The target is a TIGR04076 family protein.

Target sequence: MAKRHPLKITVIKKLSSKEVYGHSLPEVSETMAAYCDRLEAGQEFRVDESGAMPAGFCTWAWHDIYPVVTTLRFGGDFPWMKKEGAAISCCSDGVRPVFFRIERAG

Starting minibinder sequence: GSFIADLQLRQMQYAIEKILDLYETSDDEADKEDYKEVLKHLLDTYNIYAEMGYINEDNEAEAQALKDKLIEVINQ

Structure prediction before any mutation:
């Protein structure tokens, strides 16, 4: 059987829409929090060898990073990454994006 | 398309290619069934990205070729 690797996901950065676009978006409710409130910078999650989404992770972001999780879990690397076993990814939230570092662990 | 959309599309394509290679080179039936399940999840990602407009006339042929191969393996 081919080896499967556990992973660590780290929330490394959150951006507000003002930071992304250089200005406020008039289409967005003024009562919306400036940053994603589901995840916190520095928060860590572990993915075991089965590749299941870890408890407490965002299901929306999981879909966005699943290709990275899959590639790394099966021992693959991306040619644009200098460090083996590592990737940088993000969710597709166009208003309050969140960025992740994903690494093989163990 | 946007830089983020292009990166996410490339990451998905890389994942599909990795799993297809594992499937084609494996002699382990349990592993091959696991790879099919993973490909089913990657097909879901593909369909989501298509609905989001990540697939366009500049990348359509390559994306469709990968989808066709993915579906072929899932149905084995």

All structures and binding changes described here are computational predictions, not experimental observations.

## Step 1: D34→N/L42→E

With D34→N/L42→E in the binder's second helix, predicted binding is much weaker than for the starting design. Originally, D34 forms a salt bridge with target R4, and L42 rests against target Y66 and P67. The variant cannot be placed reliably on the target. Losing the charge pair or putting a carboxylate against nonpolar rings could each be costly. The starting design remains the current lead.

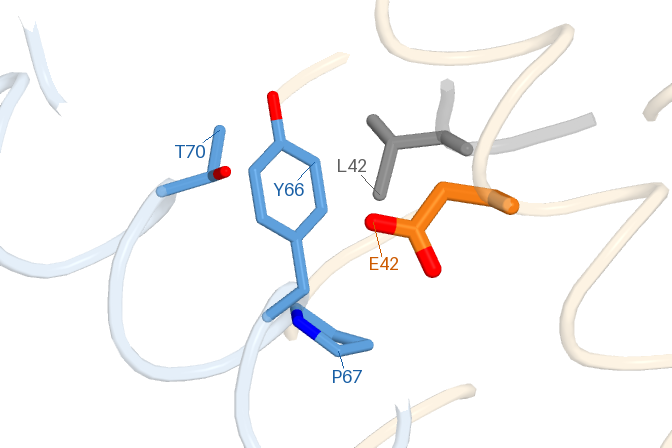
L42→E, with the old side chain in gray, the new one in orange, and target Y66, P67 and T70 in blue. These views use one predicted model apiece and draw its polar contacts as dashes; the description keeps to bonds found in a majority of the models.

## Step 2: Q11→S/L22→G

The first-helix pair Q11→S/L22→G is expected to reduce affinity and is dropped. In the lead, Q11 lies against target V68, F78 and W80 and hydrogen bonds to the backbone of target I88, while L22 touches target F74. The variant's position is uncertain, but serine may be too short to stand in for glutamine, and glycine both removes a side chain and tends to destabilize helices.

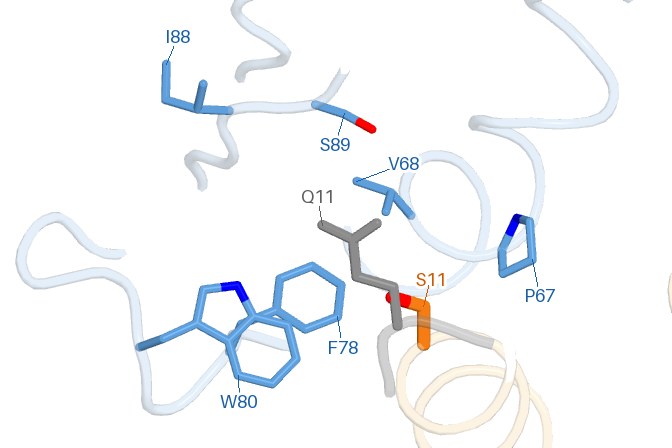
Q11→S among target V68, F78, W80 and I88.

## Step 3: R10→W/I19→T

The R10→W/I19→T variant is expected to be a weaker binder, so the lead stays. On the first helix, R10 originally meets target W80, and I19 meets target T70 and F74. No dependable arrangement emerges for the new complex. Threonine offers less nonpolar surface and tryptophan needs more room, so either might be responsible.

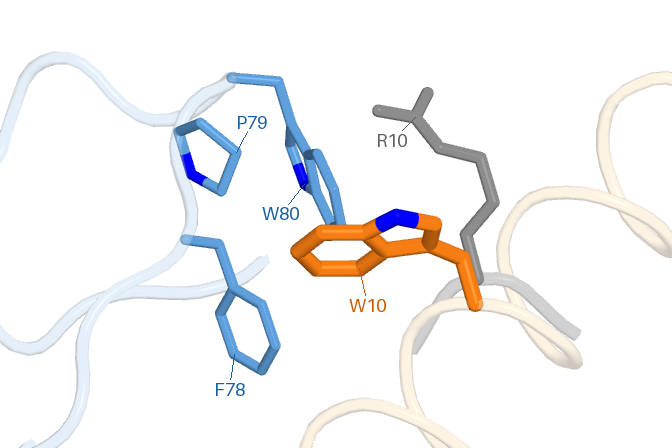
R10→W beside target F78, P79 and W80.

## Step 4: V38→S/Q64→E

Predicted binding is much stronger with V38→S/Q64→E, which becomes the current lead. In the second helix, V38 touches target F74, whereas S38 hydrogen bonds to target Y66 and T70. Among other gains, binder D34 adds a salt bridge with target R73, and binder I4 reaches target F99.

A small hydroxyl side chain plausibly suits the neighboring target hydroxyls. Binder position 64, in the third helix, has no lasting target contact before or after, but its contribution cannot be separated from that of the serine.

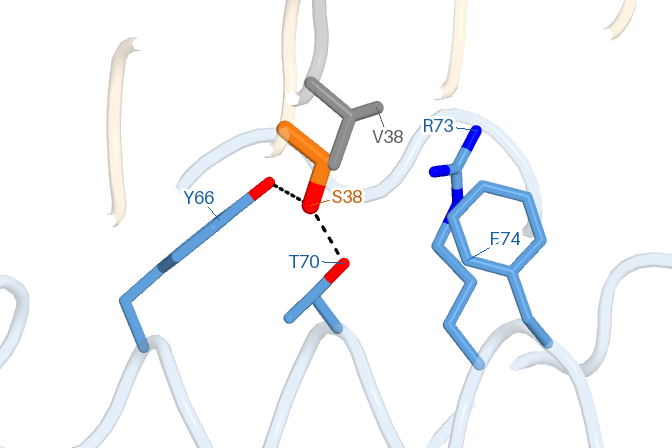
V38→S with target Y66, T70, R73 and F74.

## Step 5: Q11→I/D34→E

Applied to the new lead, Q11→I/D34→E is expected to reduce affinity and is not kept. E34 preserves the salt bridges with target R4 and R73. I11 still touches target V68, F78 and W80, but cannot make glutamine's hydrogen bonds to target S89 and the I88 backbone. Their loss is a likely explanation, although the longer acid at position 34 may also matter.

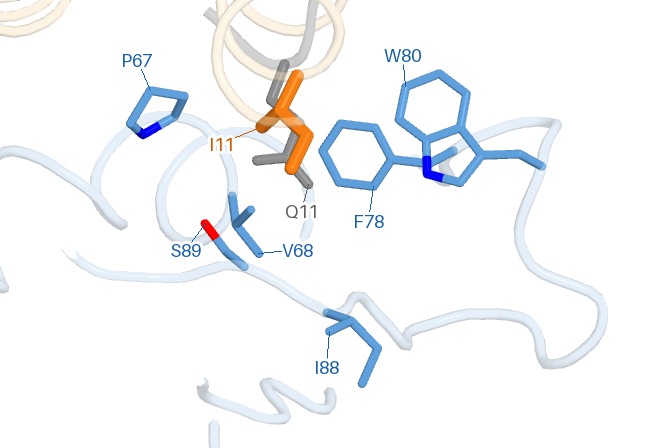
Q11→I with target V68, F78, W80, I88 and S89.

## Step 6: K40→R

K40→R leaves predicted binding about the same. Neither side chain at this second-helix position engages the target steadily, and both are positively charged. Binder D44 loses a contact with target H63 at no evident cost. The lead keeps K40.

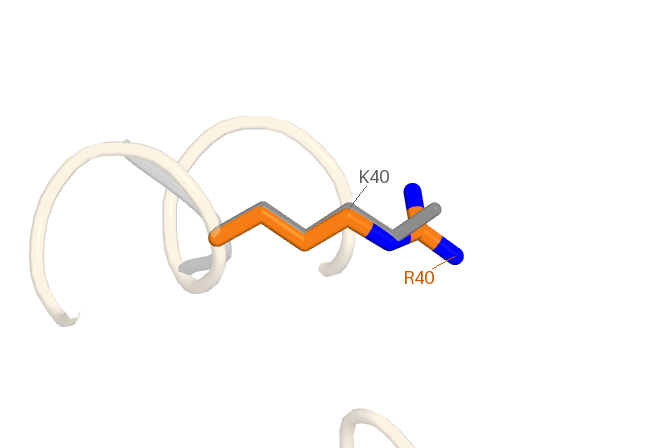
K40→R, with no target residue near enough to be drawn.

## Step 7: R10→E

Affinity is expected to be essentially unchanged by R10→E, which is not adopted. Glutamate lies against target W80 as arginine does, suggesting that this contact depends little on charge. Tolerance of one flexible side chain does not establish that the tryptophan of step 3 fits.

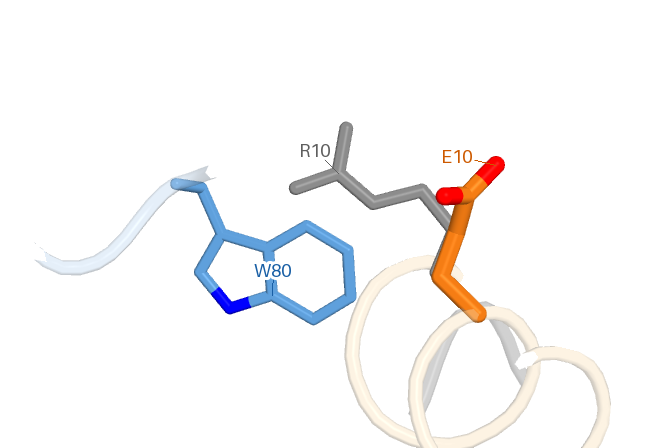
R10→E next to target W80.

## Step 8: K18→F

The K18→F variant is expected to be a stronger binder and becomes the current lead. Lysine at this first-helix position only grazes target G76, while phenylalanine settles against target T71, F74 and G76. The ring probably covers nonpolar surface that the flexible, charged lysine leaves exposed. Because the replacement is made alone, the gain can be assigned to it.

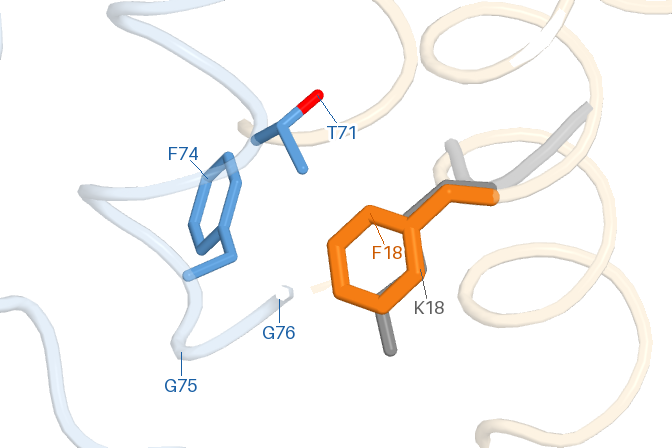
K18→F beside target T71, F74, G75 and G76.

## Step 9: D31→F/T45→W

With D31→F/T45→W in the second helix, predicted binding stays level, and the lead is unchanged. F31 touches target A2, K3, R4 and F74 but gives up aspartate's salt bridge to R4 and hydrogen bond to the A2 backbone. W45 trades a hydrogen bond to the target H63 backbone for one to target D64, and lies against target W60 and H63. The added aromatic contacts may simply offset what is lost.

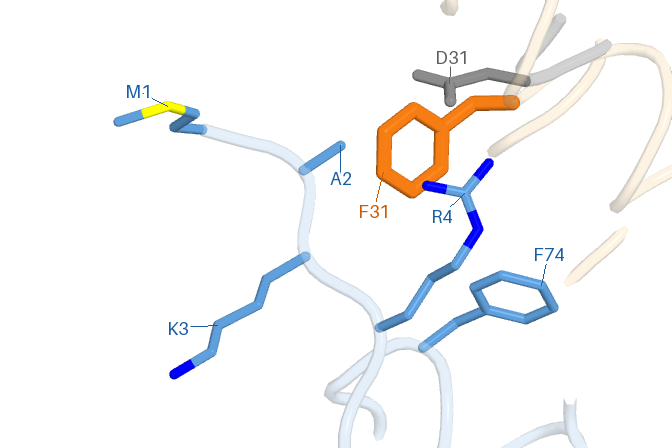
D31→F with target M1, A2, K3, R4 and F74.

## Step 10: D44→Q

D44→Q is expected to make little difference to affinity and is not carried forward. Aspartate at this second-helix position hardly reaches target H63, whereas the longer glutamine rests against it and forms a hydrogen bond. Such a bond may gain little if it merely replaces bonds to water.

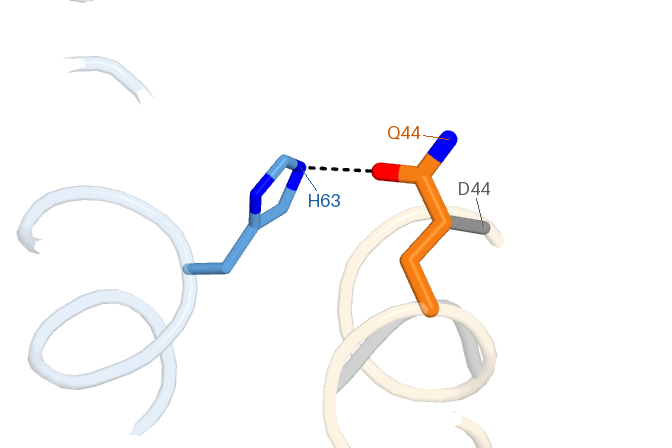
D44→Q next to target H63.

## Step 11: S38→Y

Predicted binding is much weaker after S38→Y, so serine stays. Tyrosine contacts target Y66, T70 and F74 and hydrogen bonds to target R73, but serine's hydrogen bonds to Y66 and T70 disappear. Binder D34 also loses its salt bridge with R73, and binder D28 separates from target M1. The large ring appears to disrupt a polar network that fits around a small residue.

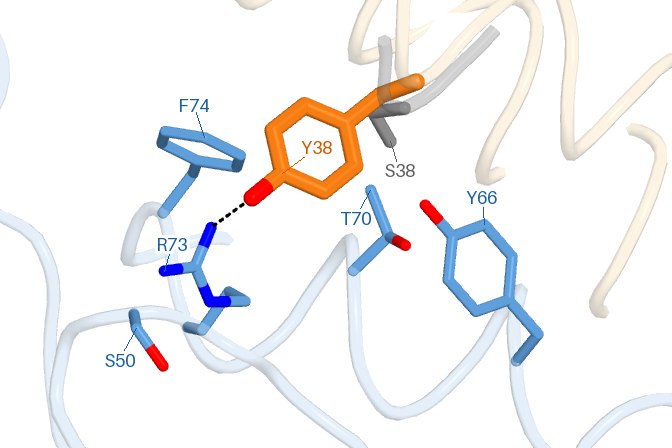
S38→Y among target Y66, T70, R73 and F74.

## Step 12: H41→K

The H41→K variant is expected to bind about as well as the current lead, which retains histidine. Both side chains reach from the second helix to target Y66, so lysine's carbon chain seems an adequate substitute for the ring.

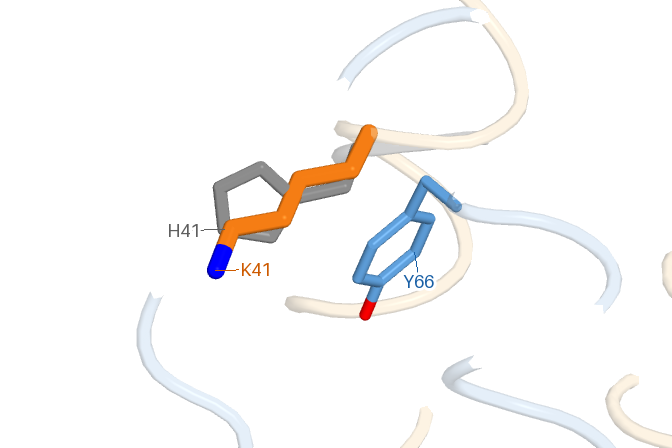
H41→K beside target Y66.

## Step 13: Y35→F/S38→V

Together, Y35→F/S38→V are expected to reduce affinity, and neither is kept. F35 maintains tyrosine's contact with target F74. V38 touches target T70 and F74 but lacks the hydroxyl that bonds to target Y66 and T70. This agrees with steps 4 and 11 in pointing to serine at position 38, though a cost from Y35→F cannot be excluded.

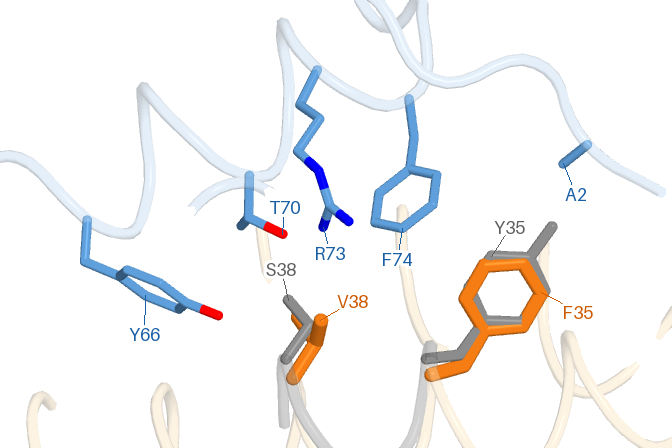
Y35→F/S38→V with target A2, Y66, T70, R73 and F74.

## Step 14: L7→F/Q8→L

L7→F/Q8→L, in the first helix, is expected to enhance affinity and gives the new current lead. L8 keeps glutamine's contacts with target C90 and S92 without its hydrogen bond to the C90 backbone. Where L7 rests on target W80, F7 only brushes W80, I88 and S89, while binder Y14 gains a contact with W80. These contacts do not clearly explain the gain. Burial of the more nonpolar leucine may help, but neither replacement is tested alone.

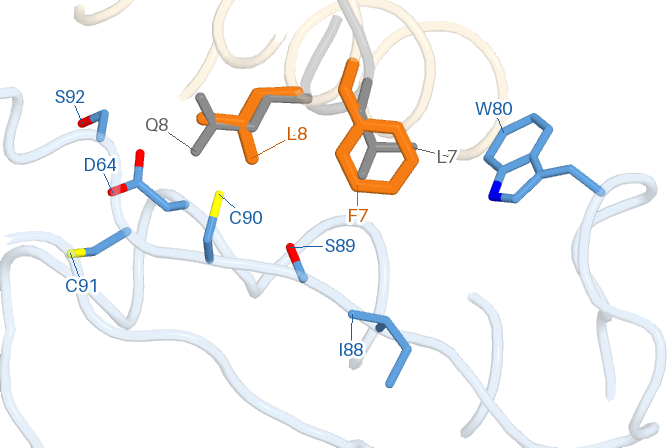
L7→F/Q8→L near target W80, I88, S89, C90 and S92.

## Step 15: L8→F/I19→L

The design carrying L8→F/I19→L is expected to be a weaker binder and is set aside. F8 extends its contacts to target D64 and C91, while L19 keeps target F74 but loses target T70. Binder Q11 and T45 lose their hydrogen bonds to the target backbone at I88 and H63, respectively. Either the larger ring or the altered branching at position 19 may shift how the helices sit.

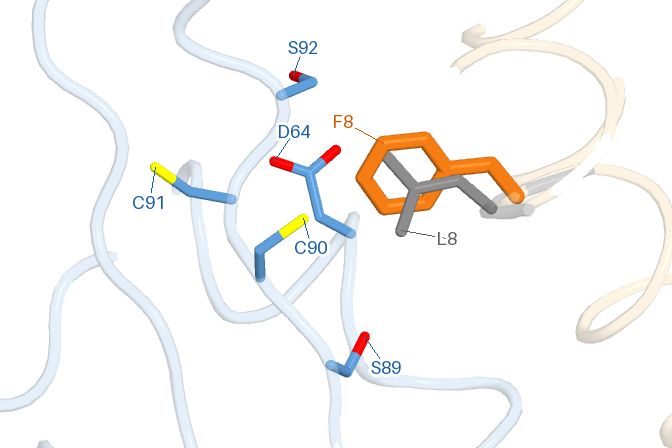
L8→F with target D64, S89, C90, C91 and S92.

## Step 16: I4→L/L42→W

For I4→L/L42→W, predicted binding is much weaker, and the lead stands. L4, early in the first helix, keeps target C90 and adds target P97 and F99. W42 meets the same target residues as leucine: Y66, P67 and T70. Farther away, binder Y14 loses its hydrogen bond to the target D77 backbone, and binder Q11 loses contact with target W80. Tryptophan may wedge the surfaces apart, though L4 could share the blame.

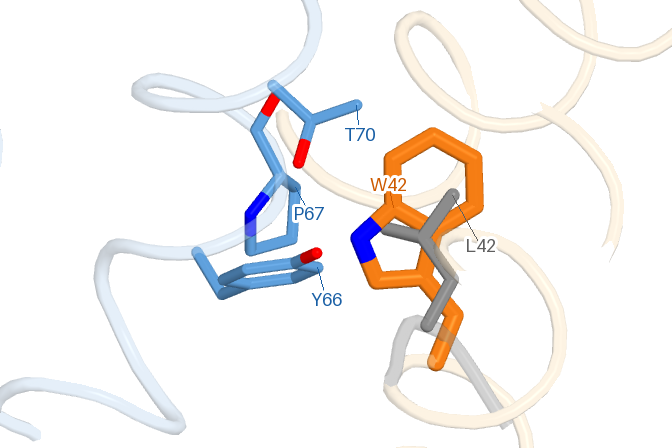
L42→W against target Y66, P67 and T70.

## The final design

The best design is the lead from step 14, which carries L7→F/Q8→L/K18→F/V38→S/Q64→E. Its predicted binding is much stronger than that of the starting design, and its interface is modelled with confidence.

Final sequence: GSFIADFLLRQMQYAIEFILDLYETSDDEADKEDYKESLKHLLDTYNIYAEMGYINEDNEAEAEALKDKLIEVINQ

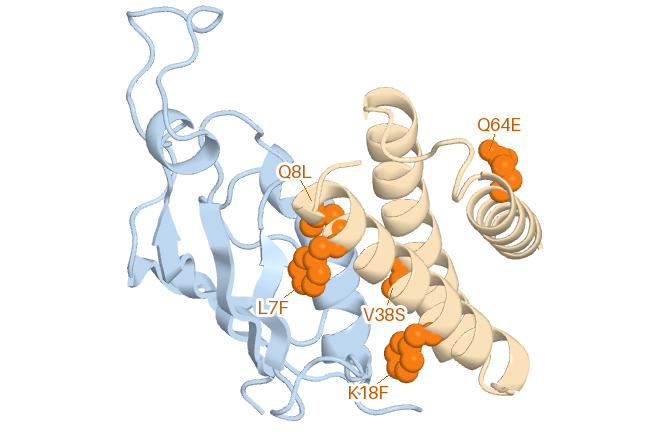
The final complex, with the target in pale blue, the binder in pale orange, and side chains that differ from the start as orange spheres.

## What this target wants from a binder

The predictions favor two helices that combine nonpolar coverage with well-placed polar groups. Binder F18, I19, L22 and Y35 gather around target F74, and phenylalanine at position 18 is the one gain traced to a single replacement. Binder M12, A15 and L42 cover target P67, and binder Y14 lies along target F78 to W80. Binder I4 and L8 meet target C90, with L8 favored in combination with F7.

Among polar positions, the predictions favor a small hydroxyl at binder position 38 for target Y66 and T70, glutamine at 11 for target I88 and S89, and an acid at 34 for target R4 and R73. Binder positions 10, 40, 41 and 44 tolerate the single polar replacements tried.

They argue against tyrosine at binder position 38 and, less directly because the replacements come in pairs, against valine there, charge or great bulk at 42, phenylalanine at 8, and the substitutes tried for Q11, I19 and L22. A larger side chain that touches more of the target often brings no predicted benefit when existing hydrogen bonds and salt bridges are lost along the way.